# Reshaping a nanobody's interface with a RimJ/RimL acetyltransferase

The surface this nanobody covers has a helix along one side, offering hydrophobic patches between charged side chains, and strands and loops along the other. It belongs to a RimJ/RimL family protein N-acetyltransferase from Arachidicoccus, and the sequence shown may be a single domain of that protein.

Target: MAASIPFILVPFGQGDYADFRLLTQSDRVMEMITGSALSEAESKVHFEKVLQQNSIAPGFGNFKIINEQNQEFIGLAKLVLETADDKEVEIGFMLTESYQGKGIATEATRRLLETAGAQKTLTRVKAILDPQNKASRKILVGAGFVSEFVGEIDGLPGEVMSLLL

Starting nanobody: QVQLQESGGGLVQAGSSLRLACAATGSIFKFNFMGWYRQAPGKQRGMVAIIDDDGITDYADSVKGRFTISRDNAKNTVYLQMNSLKPEDTATYYCHASTNSLWRPIPRSESYWGQGTQVTVSS

The predicted pose of the binder on its target:
Amino acid sequence: MAASIPFILVPFGQGDYADFRLLTQSDRVMEMITGSALSEAESKVHFEKVLQQNSIAPGFGNFKIINEQNQEFIGLAKLVLETADDKEVEIGFMLTESYQGKGIATEATRRLLETAGAQKTLTRVKAILDPQNKASRKILVGAGFVSEFVGEIDGLPGEVMSLLL
Amino acid sequence: QVQLQESGGGLVQAGSSLRLACAATGSIFKFNFMGWYRQAPGKQRGMVAIIDDDGITDYADSVKGRFTISRDNAKNTVYLQMNSLKPEDTATYYCHASTNSLWRPIPRSESYWGQGTQVTVSS
Repeated sequence: MAASIPFILVPFGQGDYADFRLLTQSDRVMEMITGSALSEAESKVHFEKVLQQNSIAPGFGNFKIINEQNQEFIGLAKLVLETADDKEVEIGFMLTESYQGKGIATEATRRLLETAGAQKTLTRVKAILDPQNKASRKILVGAGFVSEFVGEIDGLPGEVMSLLL
Repeated sequence: QVQLQESGGGLVQAGSSLRLACAATGSIFKFNFMGWYRQAPGKQRGMVAIIDDDGITDYADSVKGRFTISRDNAKNTVYLQMNSLKPEDTATYYCHASTNSLWRPIPRSESYWGQGTQVTVSS
């Protein structure tokens, strides 16, 4: 497990829509998430939710992944609570196409799991993915996640994987 | 089989109001986005307003302050209140619904369009 590129995780802020749009405008990035790129309007609405999730609890929410050497935007990593007193947290990531396959999501996952493990009120980390998303599944299995459910989630195919803390 | 059924269009004078409604029937899906798009002859279809299941909205600049989108999640219905109508609002208005979501990632989204309802604003 190695990331070849040094990176930092920085919370998304109000001025970061252009970086977020790099992810949501790409069919390739969004293929295993929504199937295709989001419209500009959908992307703006989702970005507002990104910001709202960052206000729930310190250290949780949606983070930019930034190349530390050249300050390029790499992608999004999330560690999201629905409410401040939840006992489980959702982990996820989306990388721009040029930064995929370089161990970045694996290392980001490791760092976010350290944050989750340090929060004593959490008992479980979950991820929701397309059952056919082999790249994300490999990362999650390598981090100790196990499949909990494969089936329909809101009428569409989905899988929930989890890690007990 | 999902069907989106628009209502509320018509011919009105400039300055008037109309309220469009669109009900989604036959769906097993939870639609994250519902919205309204419009197309005038010779132009591309463009977004008018969208609303997510938490009530977060976006509007085209040309309608901000005049149009209000709302939805009733229990009825799978989206509404567009159109005030202070202008001749340039004349178009076919299409309802759209989509399961797209980053917060409950559902990898293969579904989207649907209504057949459209005509709004004509005379000067």

Numbering is sequential along each chain and follows no antibody scheme. At the start, the binder's CDR2 and the end of CDR1 lie against the target helix running from Ala41 to Gln53. CDR3 reaches between that helix, the stretch from Met30 to Gly35, and the region around Ile128 and Asp130. Both CDR1 and CDR3 meet the target loop carrying Asp154.

All structures and binding outcomes here come from computational prediction, and none has been measured. Each trial makes one mutation in the incumbent, the best design so far, and is compared with it.

## Trial 1: I56S

I56S ranks far lower than the starting design. The binder's Ile56, in CDR2, lies across Val45, Glu48 and Lys49 of the target helix, and with serine there the complex can no longer be modelled reliably. A short polar side chain probably cannot cover the valine or the aliphatic stems of its charged neighbours.

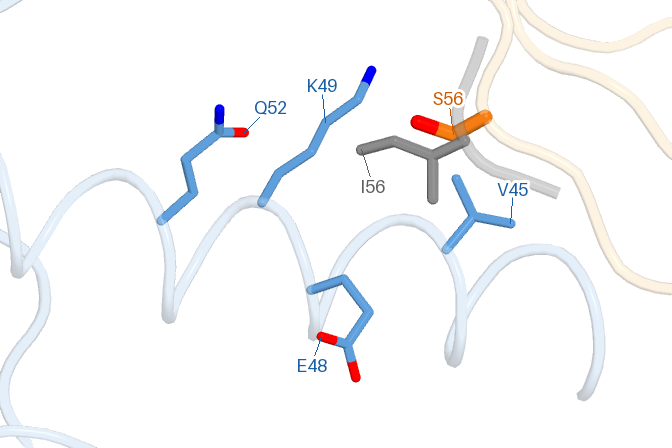
I56S near target Val45, Glu48 and Lys49, with the old side chain in gray, the new one in orange and target residues in blue. In every panel, a dashed line is a polar contact in that particular model; only those that persist from model to model count as bonds in the text.

## Trial 2: I56A

Computed binding also goes down sharply with I56A, and again the nanobody's placement is uncertain. Alanine is nonpolar, so serine's hydroxyl is unlikely to be the whole problem. The shared defect appears to be too little reach toward the target helix. The starting design remains the incumbent.

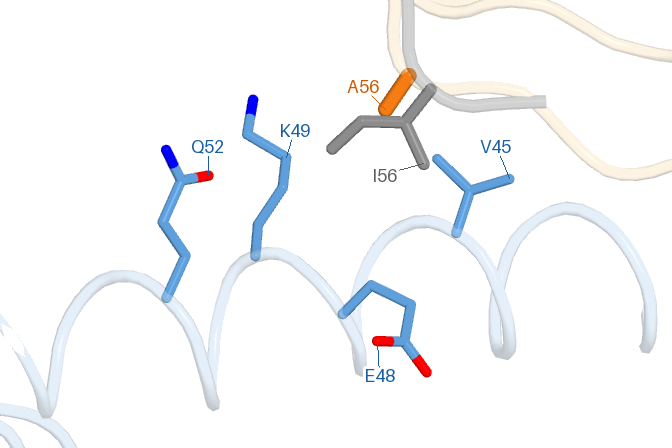
I56A beside target Val45, Glu48, Lys49 and Gln52.

## Trial 3: F29I

F29I is predicted to be harmless but brings no gain, so it is not kept. The binder's Phe29, in CDR1, rests against target Gly155 and Leu156, whereas isoleucine only grazes Leu156. The ring's fuller contact seems to contribute little.

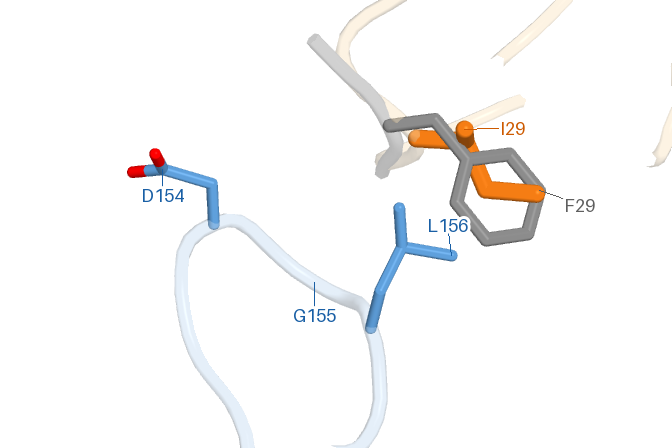
F29I next to target Asp154, Gly155 and Leu156.

## Trial 4: F33N

F33N is predicted to weaken binding and is set aside. The binder's Phe33 covers Glu42, Val45 and His46 on the target helix. The asparagine variant has no dependable binding geometry to inspect, but a small amide is plausibly a poor substitute for a broad nonpolar face against valine and histidine.

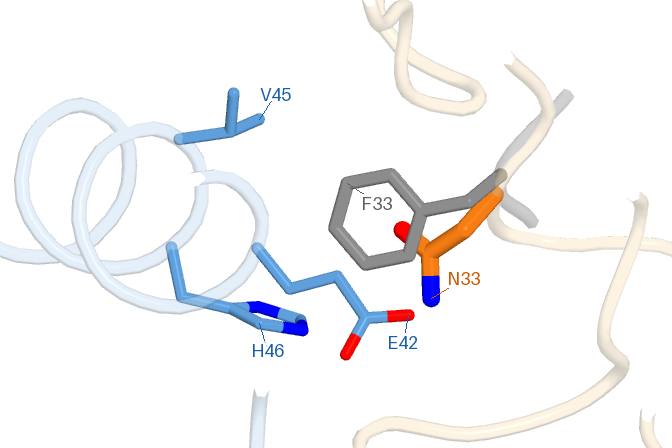
F33N laid onto the earlier design's pose, with target Glu42, Val45 and His46.

## Trial 5: L102I

L102I ranks far higher and becomes the incumbent. In CDR3, Leu102 occupies a largely hydrophobic pocket formed by target Phe20, Met30, His46 and Met94. Isoleucine keeps Phe20 and His46, exchanges the methionines for Ile33, and hydrogen-bonds to His46 through its backbone.

The rest of the loop adjusts. The binder's Arg104 settles against target Asp154 and its Ile106 reaches Gly158, while Pro107 and Ser109 lose backbone bonds to target Gly35 and Thr34, respectively. Since leucine and isoleucine are isomers, the benefit likely comes from shape, with branching at the beta carbon seating the loop differently.

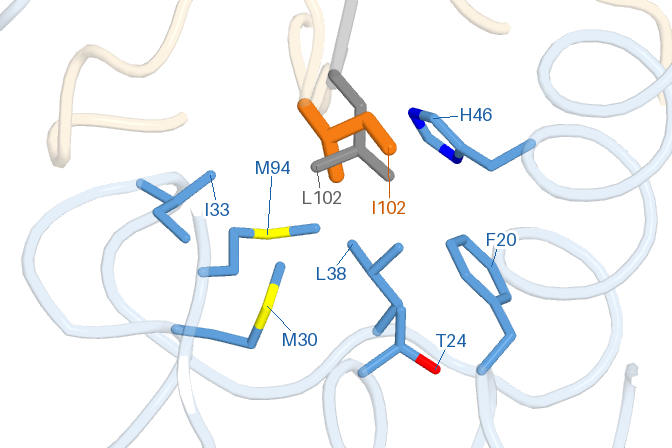
L102I among target Phe20, Met30, Ile33, His46 and Met94.

## Trial 6: R104Y

R104Y is predicted to be very harmful and is discarded. The binder's Arg104 lies against target Asp154 and forms a salt bridge with it. Tyrosine cannot supply the positive charge, and the model no longer finds a convincing placement for the nanobody. The ion pair probably anchors this part of CDR3.

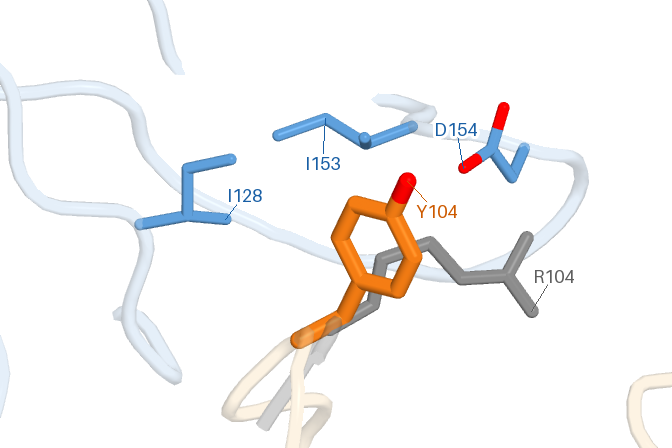
R104Y near target Ile128, Ile153 and Asp154.

## Trial 7: N100E

With N100E, computed binding falls steeply and the incumbent stands. The binder's Asn100 touches target Leu38 and Glu42 and hydrogen-bonds to the latter. Glutamate finds a hydrogen bond to target His46 but brings its negative charge close to Glu42. The binder's Ile102 loses its own bond to His46, Trp103 trades packing against that histidine for a hydrogen bond, and Lys30 loses a backbone bond to target Asp154. Charge repulsion is the likeliest source of the disturbance.

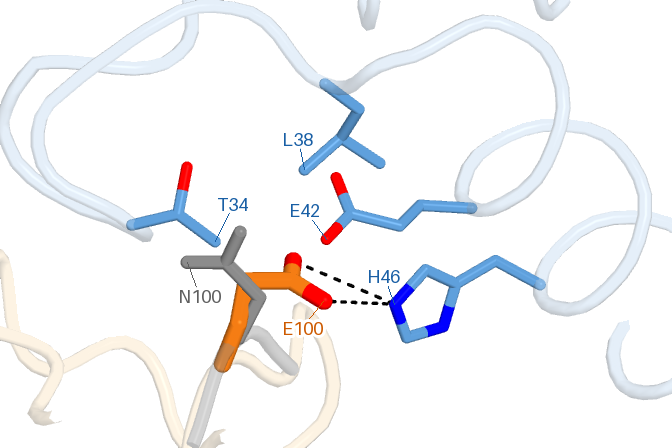
N100E with target Thr34, Leu38, Glu42 and His46.

## Trial 8: W103K

W103K ranks much lower and is not carried forward. The binder's Trp103 nestles against His46, Lys49, Val50 and Gln53 of the target helix. Lysine gives up that packing and places a positive charge near Lys49, either of which could be costly. The neighbouring Ile102 shifts from target Ile33 toward Met30, Leu38 and Met94, evidently without compensating.

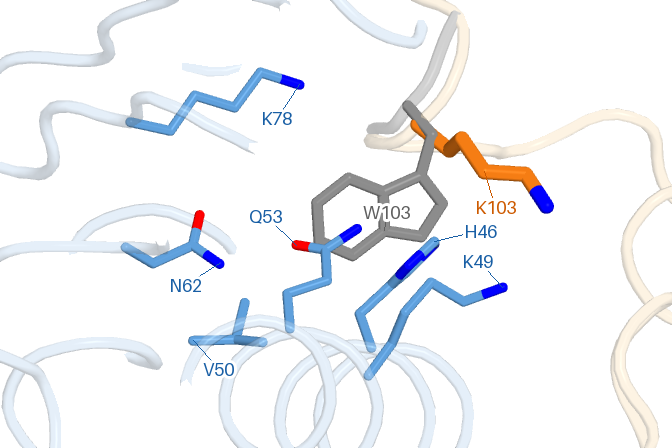
W103K facing target His46, Lys49, Val50 and Gln53.

## Trial 9: P105I

P105I is predicted to weaken binding greatly, so proline stays. The binder's Pro105 sits against target Ile33 and Ile128 and shares a backbone hydrogen bond with Asp130. Isoleucine keeps Ile33 and touches Leu129 but loses the other partners, and the adjacent Ile106 comes away from target Pro157 and Gly158. Proline's compact, rigid ring may hold the turn that presents both residues.

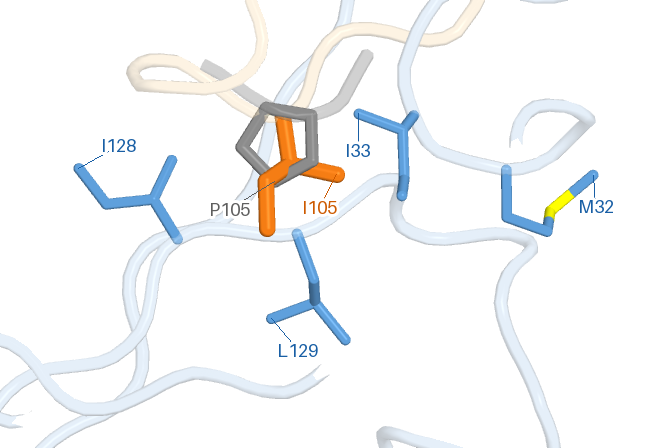
P105I near target Met32, Ile33, Ile128 and Leu129.

## Trial 10: S101L

S101L also ranks far below the incumbent. The binder's Ser101 only brushes target Ile33, Thr34 and His46, so lost contacts hardly explain the result. Leucine may crowd a tight space or distort CDR3, but the variant's modelled complex is too uncertain to say.

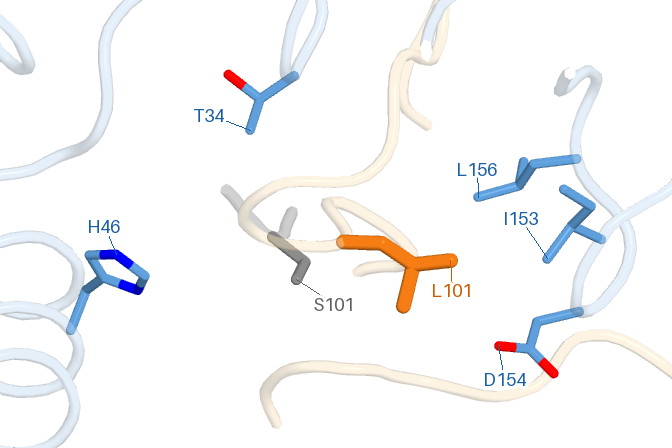
S101L with target Thr34, His46 and Asp154.

## Trial 11: D52P

Computed binding drops a long way with D52P, which is rejected. Aspartate and proline at this CDR2 position both touch target Val45. The losses are next door, where the binder's Ile50 leaves Val45 and its Ile56 leaves both Val45 and Glu48. Proline probably bends the backbone enough to lift those side chains off the helix.

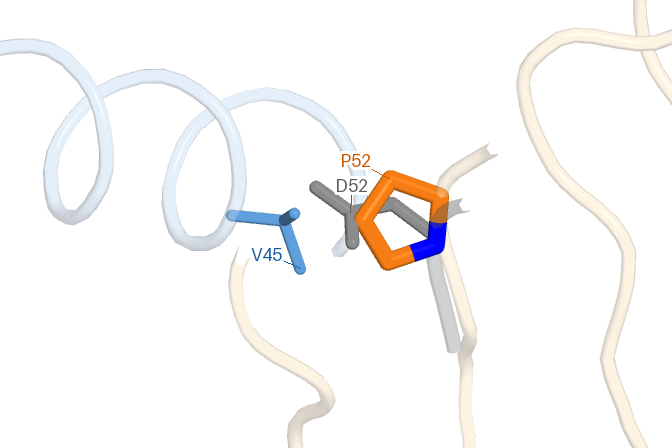
D52P beside target Val45.

## Trial 12: W103F

W103F is predicted to strengthen binding and joins L102I in the incumbent. Phenylalanine meets the same target residues as tryptophan: His46, Lys49, Val50 and Gln53. Elsewhere, the binder's Asp58 reaches target Ala41, and Asn100 loses its packing against Glu42. These changes do not clearly explain the gain. Taken with the lysine result, it suggests a site that prefers a neutral aromatic and fits the smaller ring more comfortably.

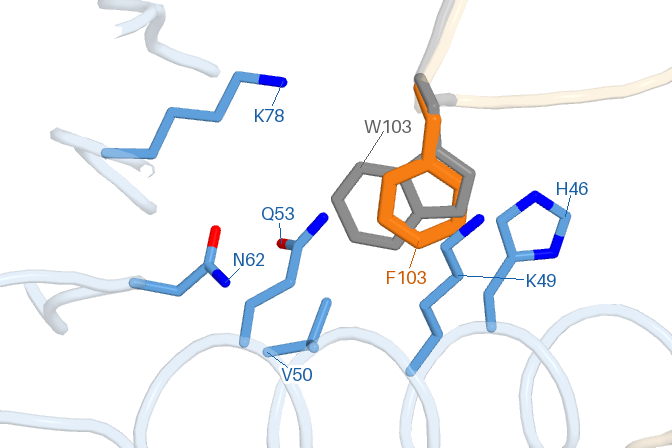
W103F against target His46, Lys49, Val50 and Gln53.

## Trial 13: P107A

Computed binding goes up with P107A, and the mutation is kept. Like the proline it replaces in CDR3, alanine touches target Met32 and Asp130, but its backbone also hydrogen-bonds to Asp130. The binder's Asn100 regains its packing against target Glu42. Removing the ring frees an amide NH and loosens the backbone, which may let the loop settle more closely.

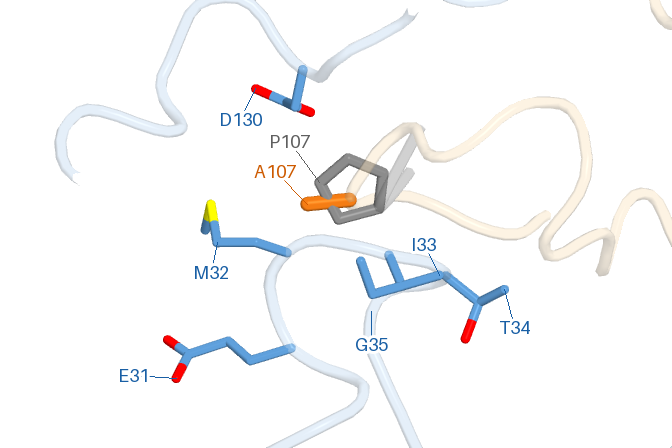
P107A near target Met32, Ile33 and Asp130.

## Trial 14: A107G

A107G ranks about level with the incumbent, so alanine stays. Glycine gives up the side-chain contacts and the bond to target Asp130, forming backbone bonds with Met32 and Ile33 instead, while the binder's Ile106 loses target Pro157. What matters here seems to be a backbone free to make hydrogen bonds, more than any particular partner.

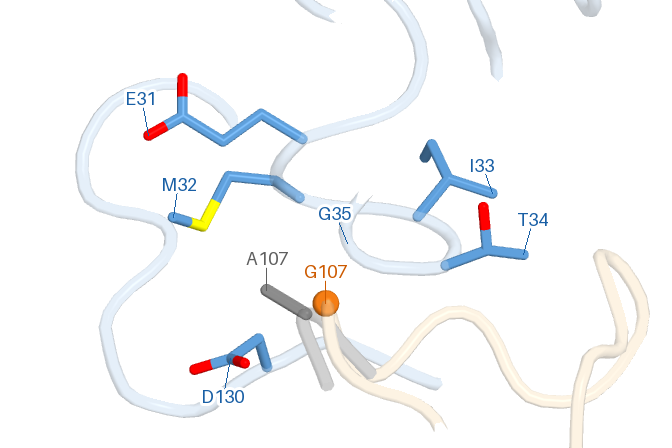
A107G with target Met32, Ile33 and Asp130.

## Trial 15: I56R

I56R is predicted to be neutral and is not adopted. Arginine loses target Val45 but still lies along Glu48 and Lys49, and it adds a hydrogen bond to Gln52. Serine and alanine were tried on an earlier design, but the contrast suggests that this binder position needs reach more than it needs a purely hydrophobic residue.

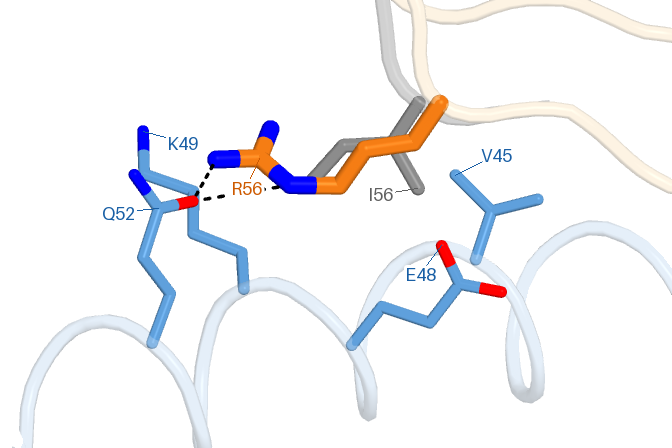
I56R alongside target Val45, Glu48, Lys49 and Gln52.

## Trial 16: R108A

Computed binding is essentially unchanged by R108A, and the incumbent keeps arginine. The binder's Arg108 leans on target Leu156, whereas alanine touches Pro157. Nearby, Ser109 gains a hydrogen bond to the backbone of target Thr34, while Asn100 and Ala107 lose packing against target Glu42 and Asp130, respectively. Unlike Arg104, this arginine makes no salt bridge with the target, which may be why it is dispensable.

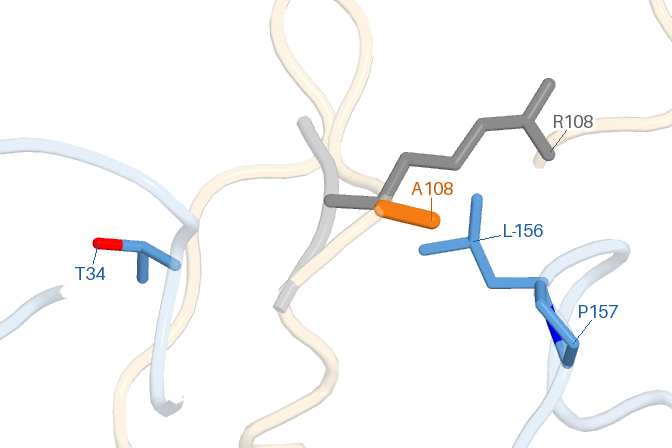
R108A near target Thr34, Leu156 and Pro157.

## Trial 17: F29W

F29W ranks lower and is dropped. Tryptophan loses phenylalanine's contacts with target Gly155 and Leu156 and finds no consistent replacement. The binder's Lys30 loses its backbone bond to target Asp154 and Arg108 leaves Leu156, although Asp53 gains a salt bridge to target Lys49. Since isoleucine is tolerated with little contact, the cost more likely comes from the bulky indole displacing its neighbours.

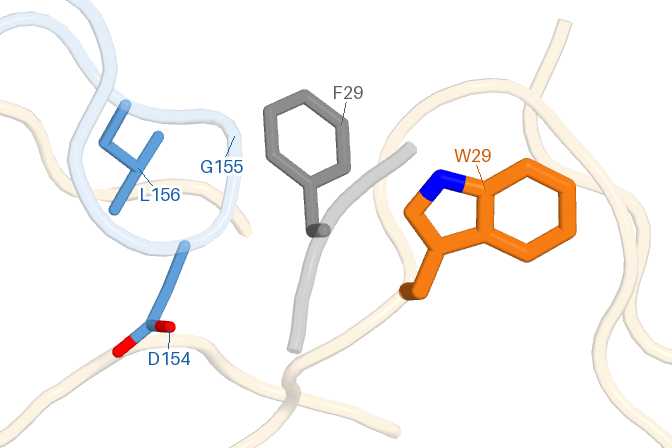
F29W next to target Asp154, Gly155 and Leu156.

## The final design

The best design is L102I+W103F+P107A, with all its mutations in CDR3. It ranks far above the start, and its interface is predicted with confidence.

Final nanobody: QVQLQESGGGLVQAGSSLRLACAATGSIFKFNFMGWYRQAPGKQRGMVAIIDDDGITDYADSVKGRFTISRDNAKNTVYLQMNSLKPEDTATYYCHASTNSIFRPIARSESYWGQGTQVTVSS

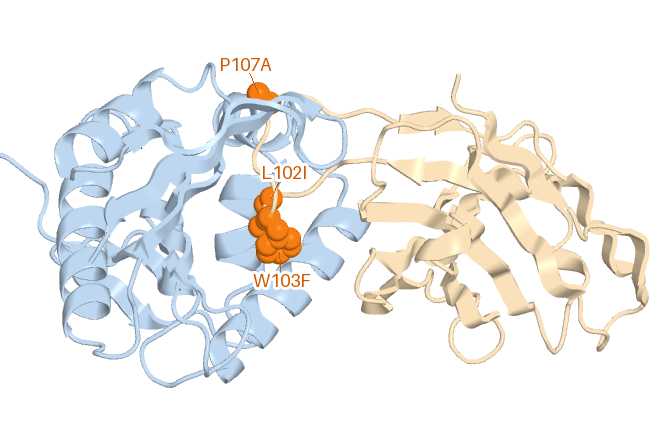
The whole final complex, with the target in pale blue, the binder in pale orange and the side chains that differ from the start as orange spheres.

## What this target wants from a binder

Along the target helix, the predictions favor substantial side chains: phenylalanine at binder position 33 over Val45 and His46, isoleucine or arginine at 56 across Glu48 and Lys49, and an aromatic at 103, with phenylalanine ahead of tryptophan. The pocket by target Phe20 and Ile33 prefers isoleucine to leucine at binder position 102.

They also favor keeping the binder's Arg104 paired with target Asp154, and its neutral Asn100 beside target Glu42. CDR3 does best with a small residue at 101, proline at 105, and alanine or glycine at 107. Binder positions 29 and 108 tolerate smaller side chains.

The changes the predictions disfavor are like charges beside target Glu42 or Lys49, short side chains at binder positions 33 and 56, proline at 52, and added bulk at 29 or 101.